Scientist: The target is aminoglycoside (3'') (9) adenylyltransferase from Paracoccus: MQTVLTSLDARSRQQVLTLMSRLGEALGPDLLALYLHGSAVAQGLRPNSDVDLLGVLKRSLTEKQRRALLSSLLDLSASYPAPPGGPRCLEVIFFAKPDLAGLRFHAQADFVYGEWLRDGFRAGRLPTPERDAEYTLILAQARQEALPLIGPEANALLPEVKADAIRAAMRDLLPGLLSALQDDTRNVLLTLARMWRTARTGDFLSKDRAAVWAIRQLASADAEMLDHARRAYLGEAADDWRGHYGIAHDLAQRLADEVKAAL

The starting nanobody, numbered sequentially, is: EVQLVESGGGLVQPGGSLRLSCAASGRTDSIEFMGWFRQAPGQEREFVALIWISNGGTDYSDSAKGRFTISRDNAKNTVYLQMNSLKPEDTGVYFCAATSSDSTSLFYWGQGTQVTVSS

Backbone model:
Amino acid sequence: MQTVLTSLDARSRQQVLTLMSRLGEALGPDLLALYLHGSAVAQGLRPNSDVDLLGVLKRSLTEKQRRALLSSLLDLSASYPAPPGGPRCLEVIFFAKPDLAGLRFHAQADFVYGEWLRDGFRAGRLPTPERDAEYTLILAQARQEALPLIGPEANALLPEVKADAIRAAMRDLLPGLLSALQDDTRNVLLTLARMWRTARTGDFLSKDRAAVWAIRQLASADAEMLDHARRAYLGEAADDWRGHYGIAHDLAQRLADEVKAAL
Amino acid sequence: EVQLVESGGGLVQPGGSLRLSCAASGRTDSIEFMGWFRQAPGQEREFVALIWISNGGTDYSDSAKGRFTISRDNAKNTVYLQMNSLKPEDTGVYFCAATSSDSTSLFYWGQGTQVTVSS
């Protein structure tokens, strides 16, 4: 717990500690584990990074628990885009232990919070159990790299996700990812590089490290465009793609072809 | 099980000071940190300060930093919160908290002690 919390900046640590206290109150013994994952455990949080949390529940949440958690997360999470120097956007996923036992393709999450869902939550939607190919990848990556705030090490509690399930999940996610290129160019290019690495080697790298790996295998124009995405992700360049969409589209297509070939 | 007993709350003028105490008893050998959370009227509970049992390292919320000091008596399972330069926005119930490494029952809580800062 201590090493993981002290790896966060003071504002993020304060935010996580407050969330942990509210989770304890709402869930009590039904919360078996809470993990920090994503960029916080990979390369550390950047100014615009979300705080990514994964929890494991003894059982599926009741409606009362779902409402209490949602209310707390709407209060604690910054609205996107998060103010500089302020609280961060929170991304929270819970899995119920029965759904992890006898894991089926694709994985079922019991509760998902993210700022892209806020408008639906304010309109009265409640997080309920849902299957998605992305949750399969989140579990596989978290088992490899997530750090415990509460409970045992991730590889002791989270099930192994077989390579076939990982590949099938990436295959199913690829069309939706490509359709987002114009609206989310940096992240689409970096996610394609990550998928290519994972399809080739079976491991998970951070977005910036996957980009470095992919750059070494690309022609110089494509390598330069992917490096621009990497530098924008690191805050070292402007996240501006105007006048470059055609080049970015062609790079995205070539990266997608490499992913498909490696699957 | 861990039991926590707070003391030291009260009424104080803005700019004043209070010292809160929390004594831990029971199965204290698995405690990872002791700390303080507060609940202002109409608000949910929020983090204030903690001290790590392993190395005495401390952590503070933004609102506490520079004004509050958490400390521990090495011979006792007792932590203190020295609160200086108190403001009306510090008003609330202050709860002592402890975590145990052997349970997902995350926080043991004290009963809470009222702190009121009024002009």

Colleague: All structures and binding effects here are predicted rather than measured.

Scientist: What does the first trial, W52Y/N55D in CDR2, do?

Colleague: It is predicted to be deleterious. The binder's W52 rests against target M1, Q2 and L5, whereas the smaller tyrosine meets Q2 and T6. D55 preserves the hydrogen bond to Q2, so lost hydrophobic contact is a plausible cause.

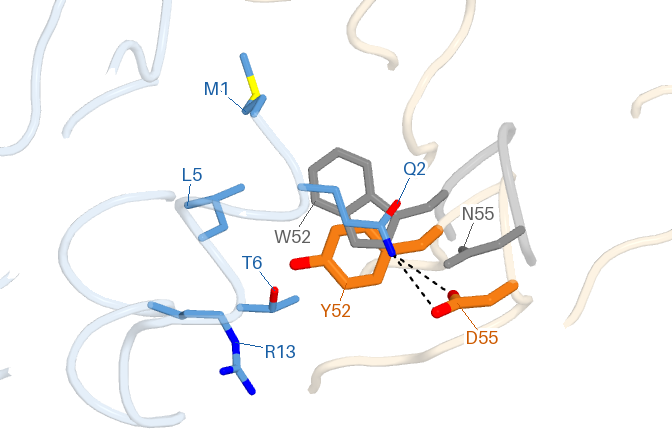
W52Y/N55D near target M1, Q2, L5, T6 and R13, with old side chains gray, new ones orange and target residues blue. Dashes in these pictures mark polar contacts in a single prediction; the discussion ignores those that don't recur across predictions.

Scientist: And W52F, combined with T104P/S105N in CDR3?

Colleague: Computed binding goes down. F52 contacts target Q2, L5, T6 and R13 but releases M1, and the binder's F47 loses a backbone hydrogen bond to target T18. Neither CDR3 substitution makes lasting contact.

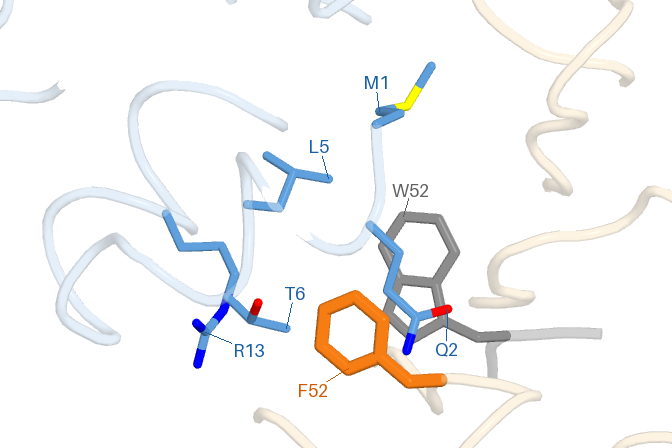
W52F beside target M1, Q2, L5, T6 and R13.

Scientist: How about W52T/D59W, both in CDR2?

Colleague: That ranks far lower, with no reliable docking to inspect. It removes both a large aromatic surface and the salt bridge from binder D59 to target R13, and either loss could matter.

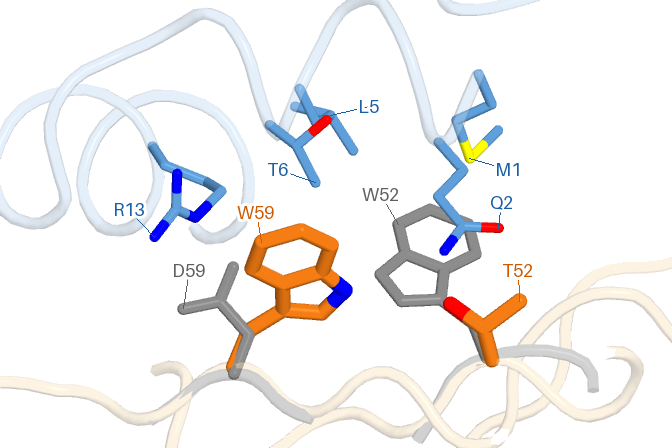
D59W/W52T overlaid on the earlier pose, near target M1, Q2, L5, T6 and R13.

Scientist: What about S103D/T104P/S105N in CDR3?

Colleague: It is predicted to stabilize the complex and becomes the incumbent. None of these positions engaged the target steadily before. Now N105 lies against target I150 and P104 grazes M1 and I150, while D103 stays free. Proline may stiffen the loop usefully, though the trial cannot divide the credit.

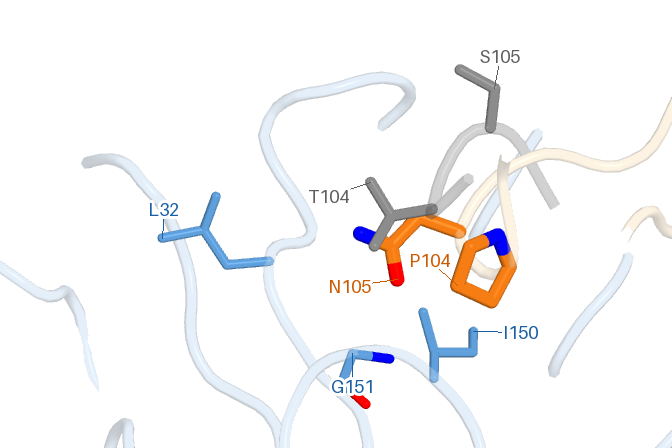
S105N/T104P near target L32, I150 and G151, with the old binder overlaid on the new pose.

Scientist: What happens with S54R/F107Y?

Colleague: Computed binding drops sharply, leaving the pose uncertain. In the incumbent, CDR2's S54 hydrogen-bonds to target Q2, and CDR3's F107 sits on M20 and S21. A bulky arginine or an added hydroxyl could disturb those contacts.

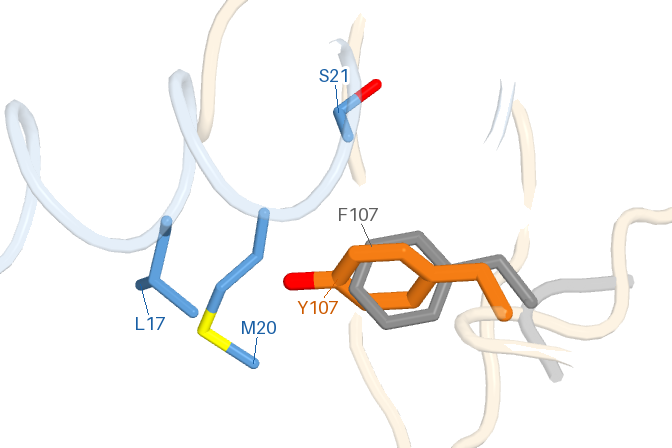
F107Y beside target L17, M20 and S21.

Scientist: And F107H with E32V in CDR1?

Colleague: The pair is predicted to be strongly deleterious, and no dependable pose emerges. Binder E32 only brushed target M1, which casts some suspicion on placing a polar histidine against M20.

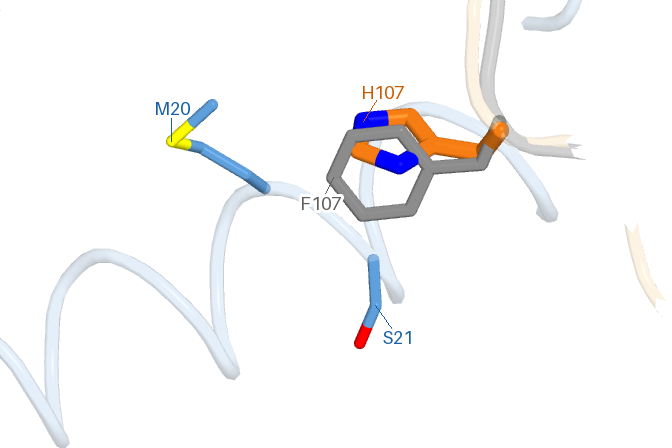
F107H overlaid on the earlier pose, near target M20 and S21.

Scientist: How does F33Y/F107I fare?

Colleague: It ranks much lower, again without a trustworthy pose. CDR1's F33 lay against target L17, where a hydroxyl may be unwelcome. Isoleucine keeps position 107 hydrophobic but replaces a flat ring with a branched chain, so shape may matter too.

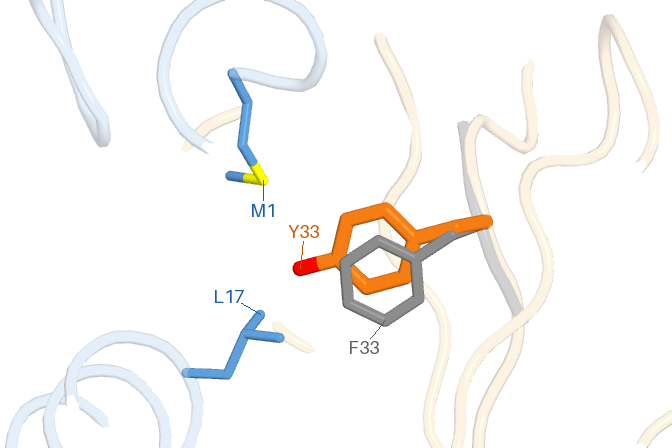
F33Y overlaid on the earlier pose, near target M1 and L17.

Scientist: What about L50I in CDR2 with T99E in CDR3?

Colleague: Computed binding goes up, making this the incumbent. I50 keeps the contact with target L17. T99 only skimmed M1, while the longer glutamate lightly reaches L5, M20, L149 and I150. Binder F33 also gains target L5, and binder Q39 hydrogen-bonds to target E25. Those gains may explain it, since an acid is an odd match for such nonpolar neighbors.

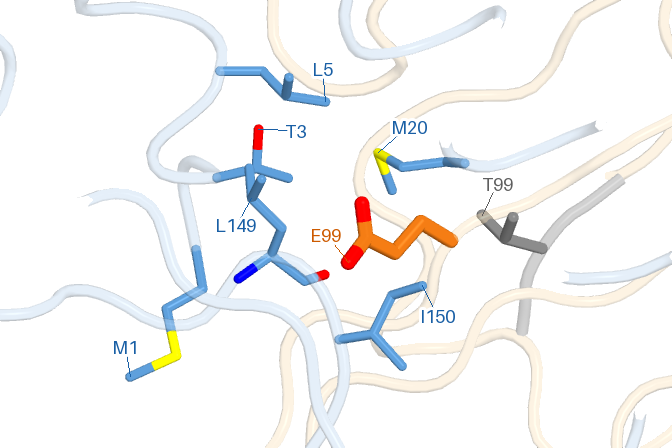
T99E among target M1, T3, L5, M20, L149 and I150.

Scientist: And I50L/P104G?

Colleague: It is predicted to destabilize the complex greatly. The restored leucine hardly reaches target L17. P104 had been resting on target G151 and P152; glycine substitutes a backbone hydrogen bond to G151. The binder's N105 loses its bond to P148's backbone and changes how it bonds to G151, suggesting a looser loop.

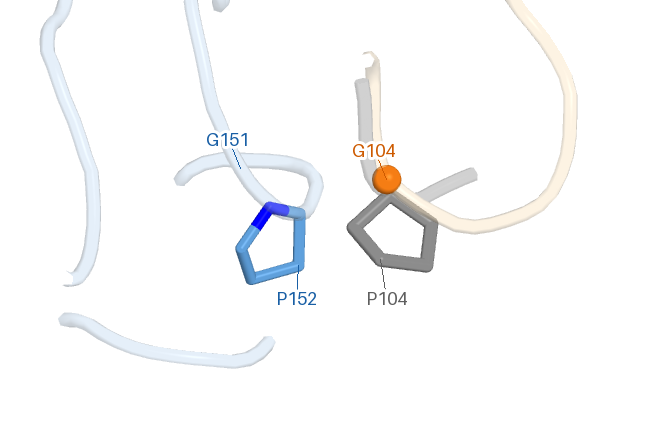
P104G beside target G151 and P152.

Scientist: What does D103E/N105D/F107Q do to CDR3?

Colleague: The design ranks far lower and cannot be placed confidently. Position 103 remains acidic, having been near target E153. Aspartate at 105 lacks the side-chain donor that probably bonded to target P148's backbone, and glutamine removes the ring from M20 and I150. Any of these could contribute.

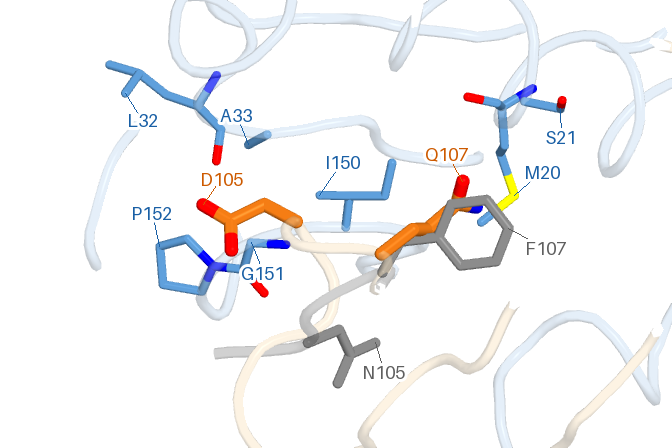
N105D/F107Q overlaid on the earlier pose, near target M20, S21, L32, A33, I150, G151 and P152.

Scientist: How about P104G/N105S?

Colleague: Computed binding falls steeply. G104 makes only glancing contact with target G151 and P152. S105 retains the I150 contact and the backbone pairing with G151, but loses the bond to P148. Both glycine variants thus give up proline's packing and that hydrogen bond.

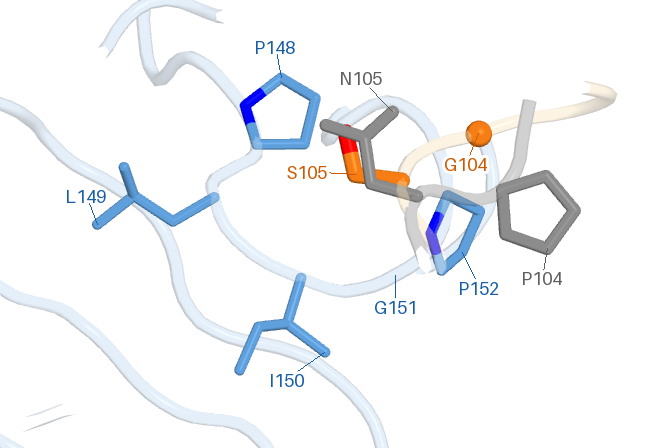
N105S/P104G beside target P148, L149, I150, G151 and P152.

Scientist: And E32Q/F107Y?

Colleague: This is predicted to be highly deleterious, with the docking unresolved. In the incumbent, binder E32 contacts target M1 and Q2 and hydrogen-bonds to Q2's backbone, so even glutamine could matter. Still, Y107 has now ranked poorly with different partners, hinting that the surface around target M20 disfavors a hydroxyl.

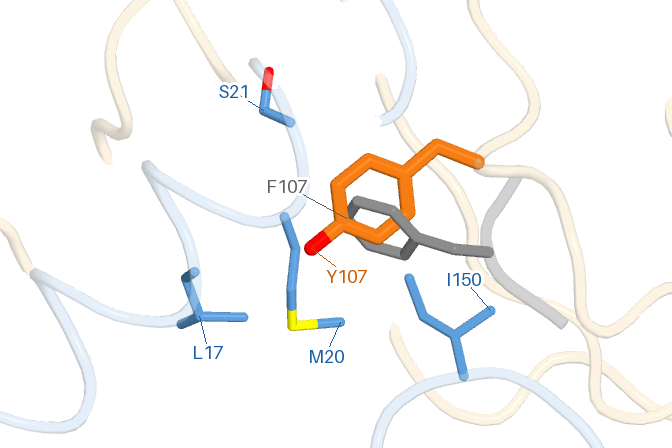
F107Y beside target L17, M20, S21 and I150.

Scientist: What comes of W52H/P104Q?

Colleague: It ranks much lower and yields no convincing pose. The incumbent's W52 covers target L5, T6 and R13, and its P104 meets G151 and P152. Making both more polar probably sacrifices packing at separate ends of the site.

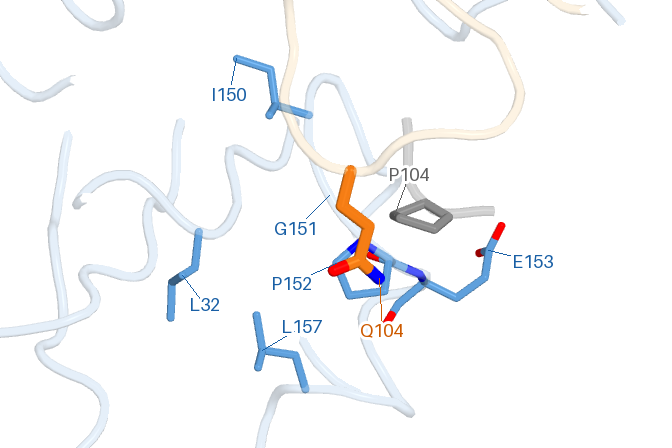
P104Q overlaid on the earlier pose, near target L32, I150, G151, P152, E153 and L157.

Scientist: What about I53L in CDR2 with E99Y?

Colleague: It is predicted to be beneficial and takes over as the incumbent. Where glutamate made faint contacts, Y99 nestles against target T3, L5, M20 and L149 and hydrogen-bonds to L149's backbone. Binder F107 also gains target L17, though W52 leaves L5. Position 53 makes no steady contact either way, so tyrosine is the likelier contributor.

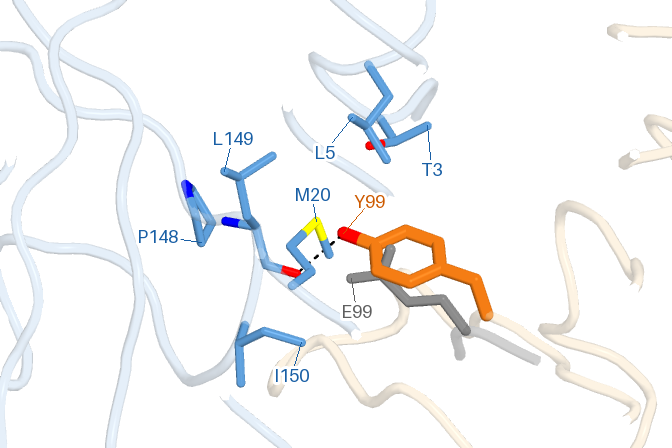
E99Y among target T3, L5, M20, P148, L149 and I150.

Scientist: And E32R/Y99H?

Colleague: Computed binding goes far down, and the pose shifts. The charge reversal at 32 loses a hydrogen bond to target T3's backbone, leaving a light touch on Q2. H99 just reaches target L149, apparently too short to replace tyrosine. Binder Q39 also loses its bond to target E25.

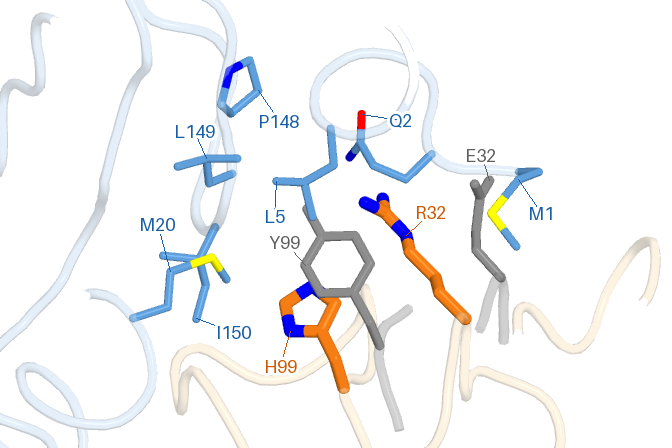
Y99H/E32R near target M1, Q2, L5, M20, P148, L149 and I150.

Scientist: How does E32L/Y99W/P104K fare?

Colleague: It is predicted to destabilize the complex severely, with no credible pose. Leucine's side chain cannot hydrogen-bond to target T3, tryptophan is bulkier and lacks tyrosine's hydroxyl, and lysine removes the ring beside G151 and P152. Their effects cannot be separated.

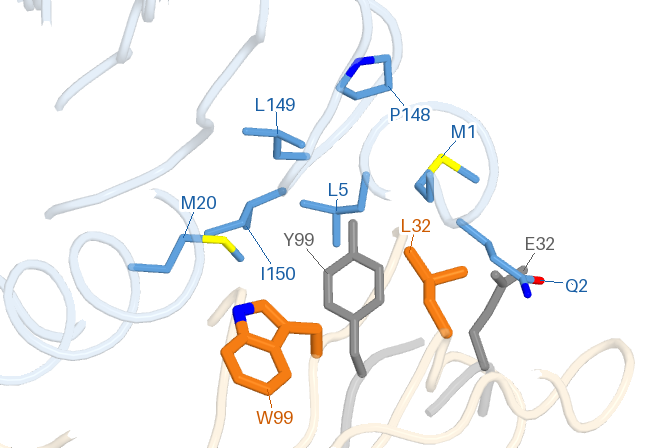
Y99W/E32L overlaid on the earlier pose, near target M1, Q2, L5, M20, P148, L149 and I150.

Scientist: Which design is best overall?

Colleague: The one carrying L50I/I53L/T99Y/S103D/T104P/S105N. It ranks far higher than the start and has a confidently predicted interface: EVQLVESGGGLVQPGGSLRLSCAASGRTDSIEFMGWFRQAPGQEREFVAIIWLSNGGTDYSDSAKGRFTISRDNAKNTVYLQMNSLKPEDTGVYFCAAYSSDDPNLFYWGQGTQVTVSS

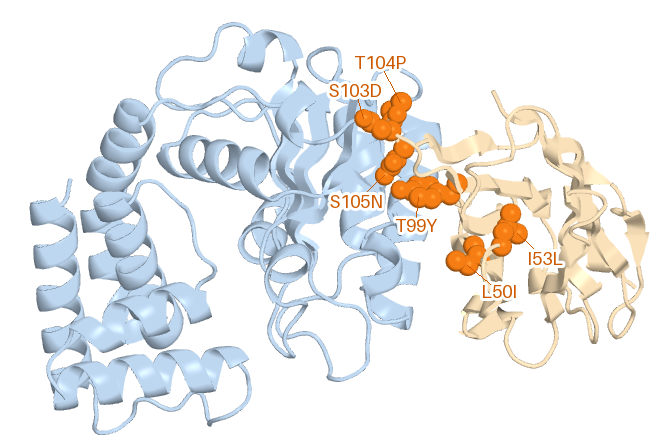
The final complex, with the target pale blue, the binder pale orange and side chains that differ from the start as orange spheres.

Scientist: What does this target want from a binder?

Colleague: The predictions favor hydrophobic cover over target L5, L17, M20, L149 and I150, supplied by binder F33, F37, F47, I50, Y99 and F107, with W52 beside target T3 and T6. Position 99 seems to suit a ring that can also hydrogen-bond to the target's backbone. Along target P148 to P152, the preferred pairing is a rigid proline at 104 and a hydrogen-bonding asparagine at 105.

Around that core, binder E44, D59 and D62 form salt bridges with target R22, R13 and R11, respectively, while binder E32 and Q39 hydrogen-bond to target T3 and E25.

The predictions disfavor replacing the binder's F107, shrinking W52, putting glycine at 104, or exchanging Y99 for histidine or tryptophan. Every substitution came with others, so these preferences remain inferences.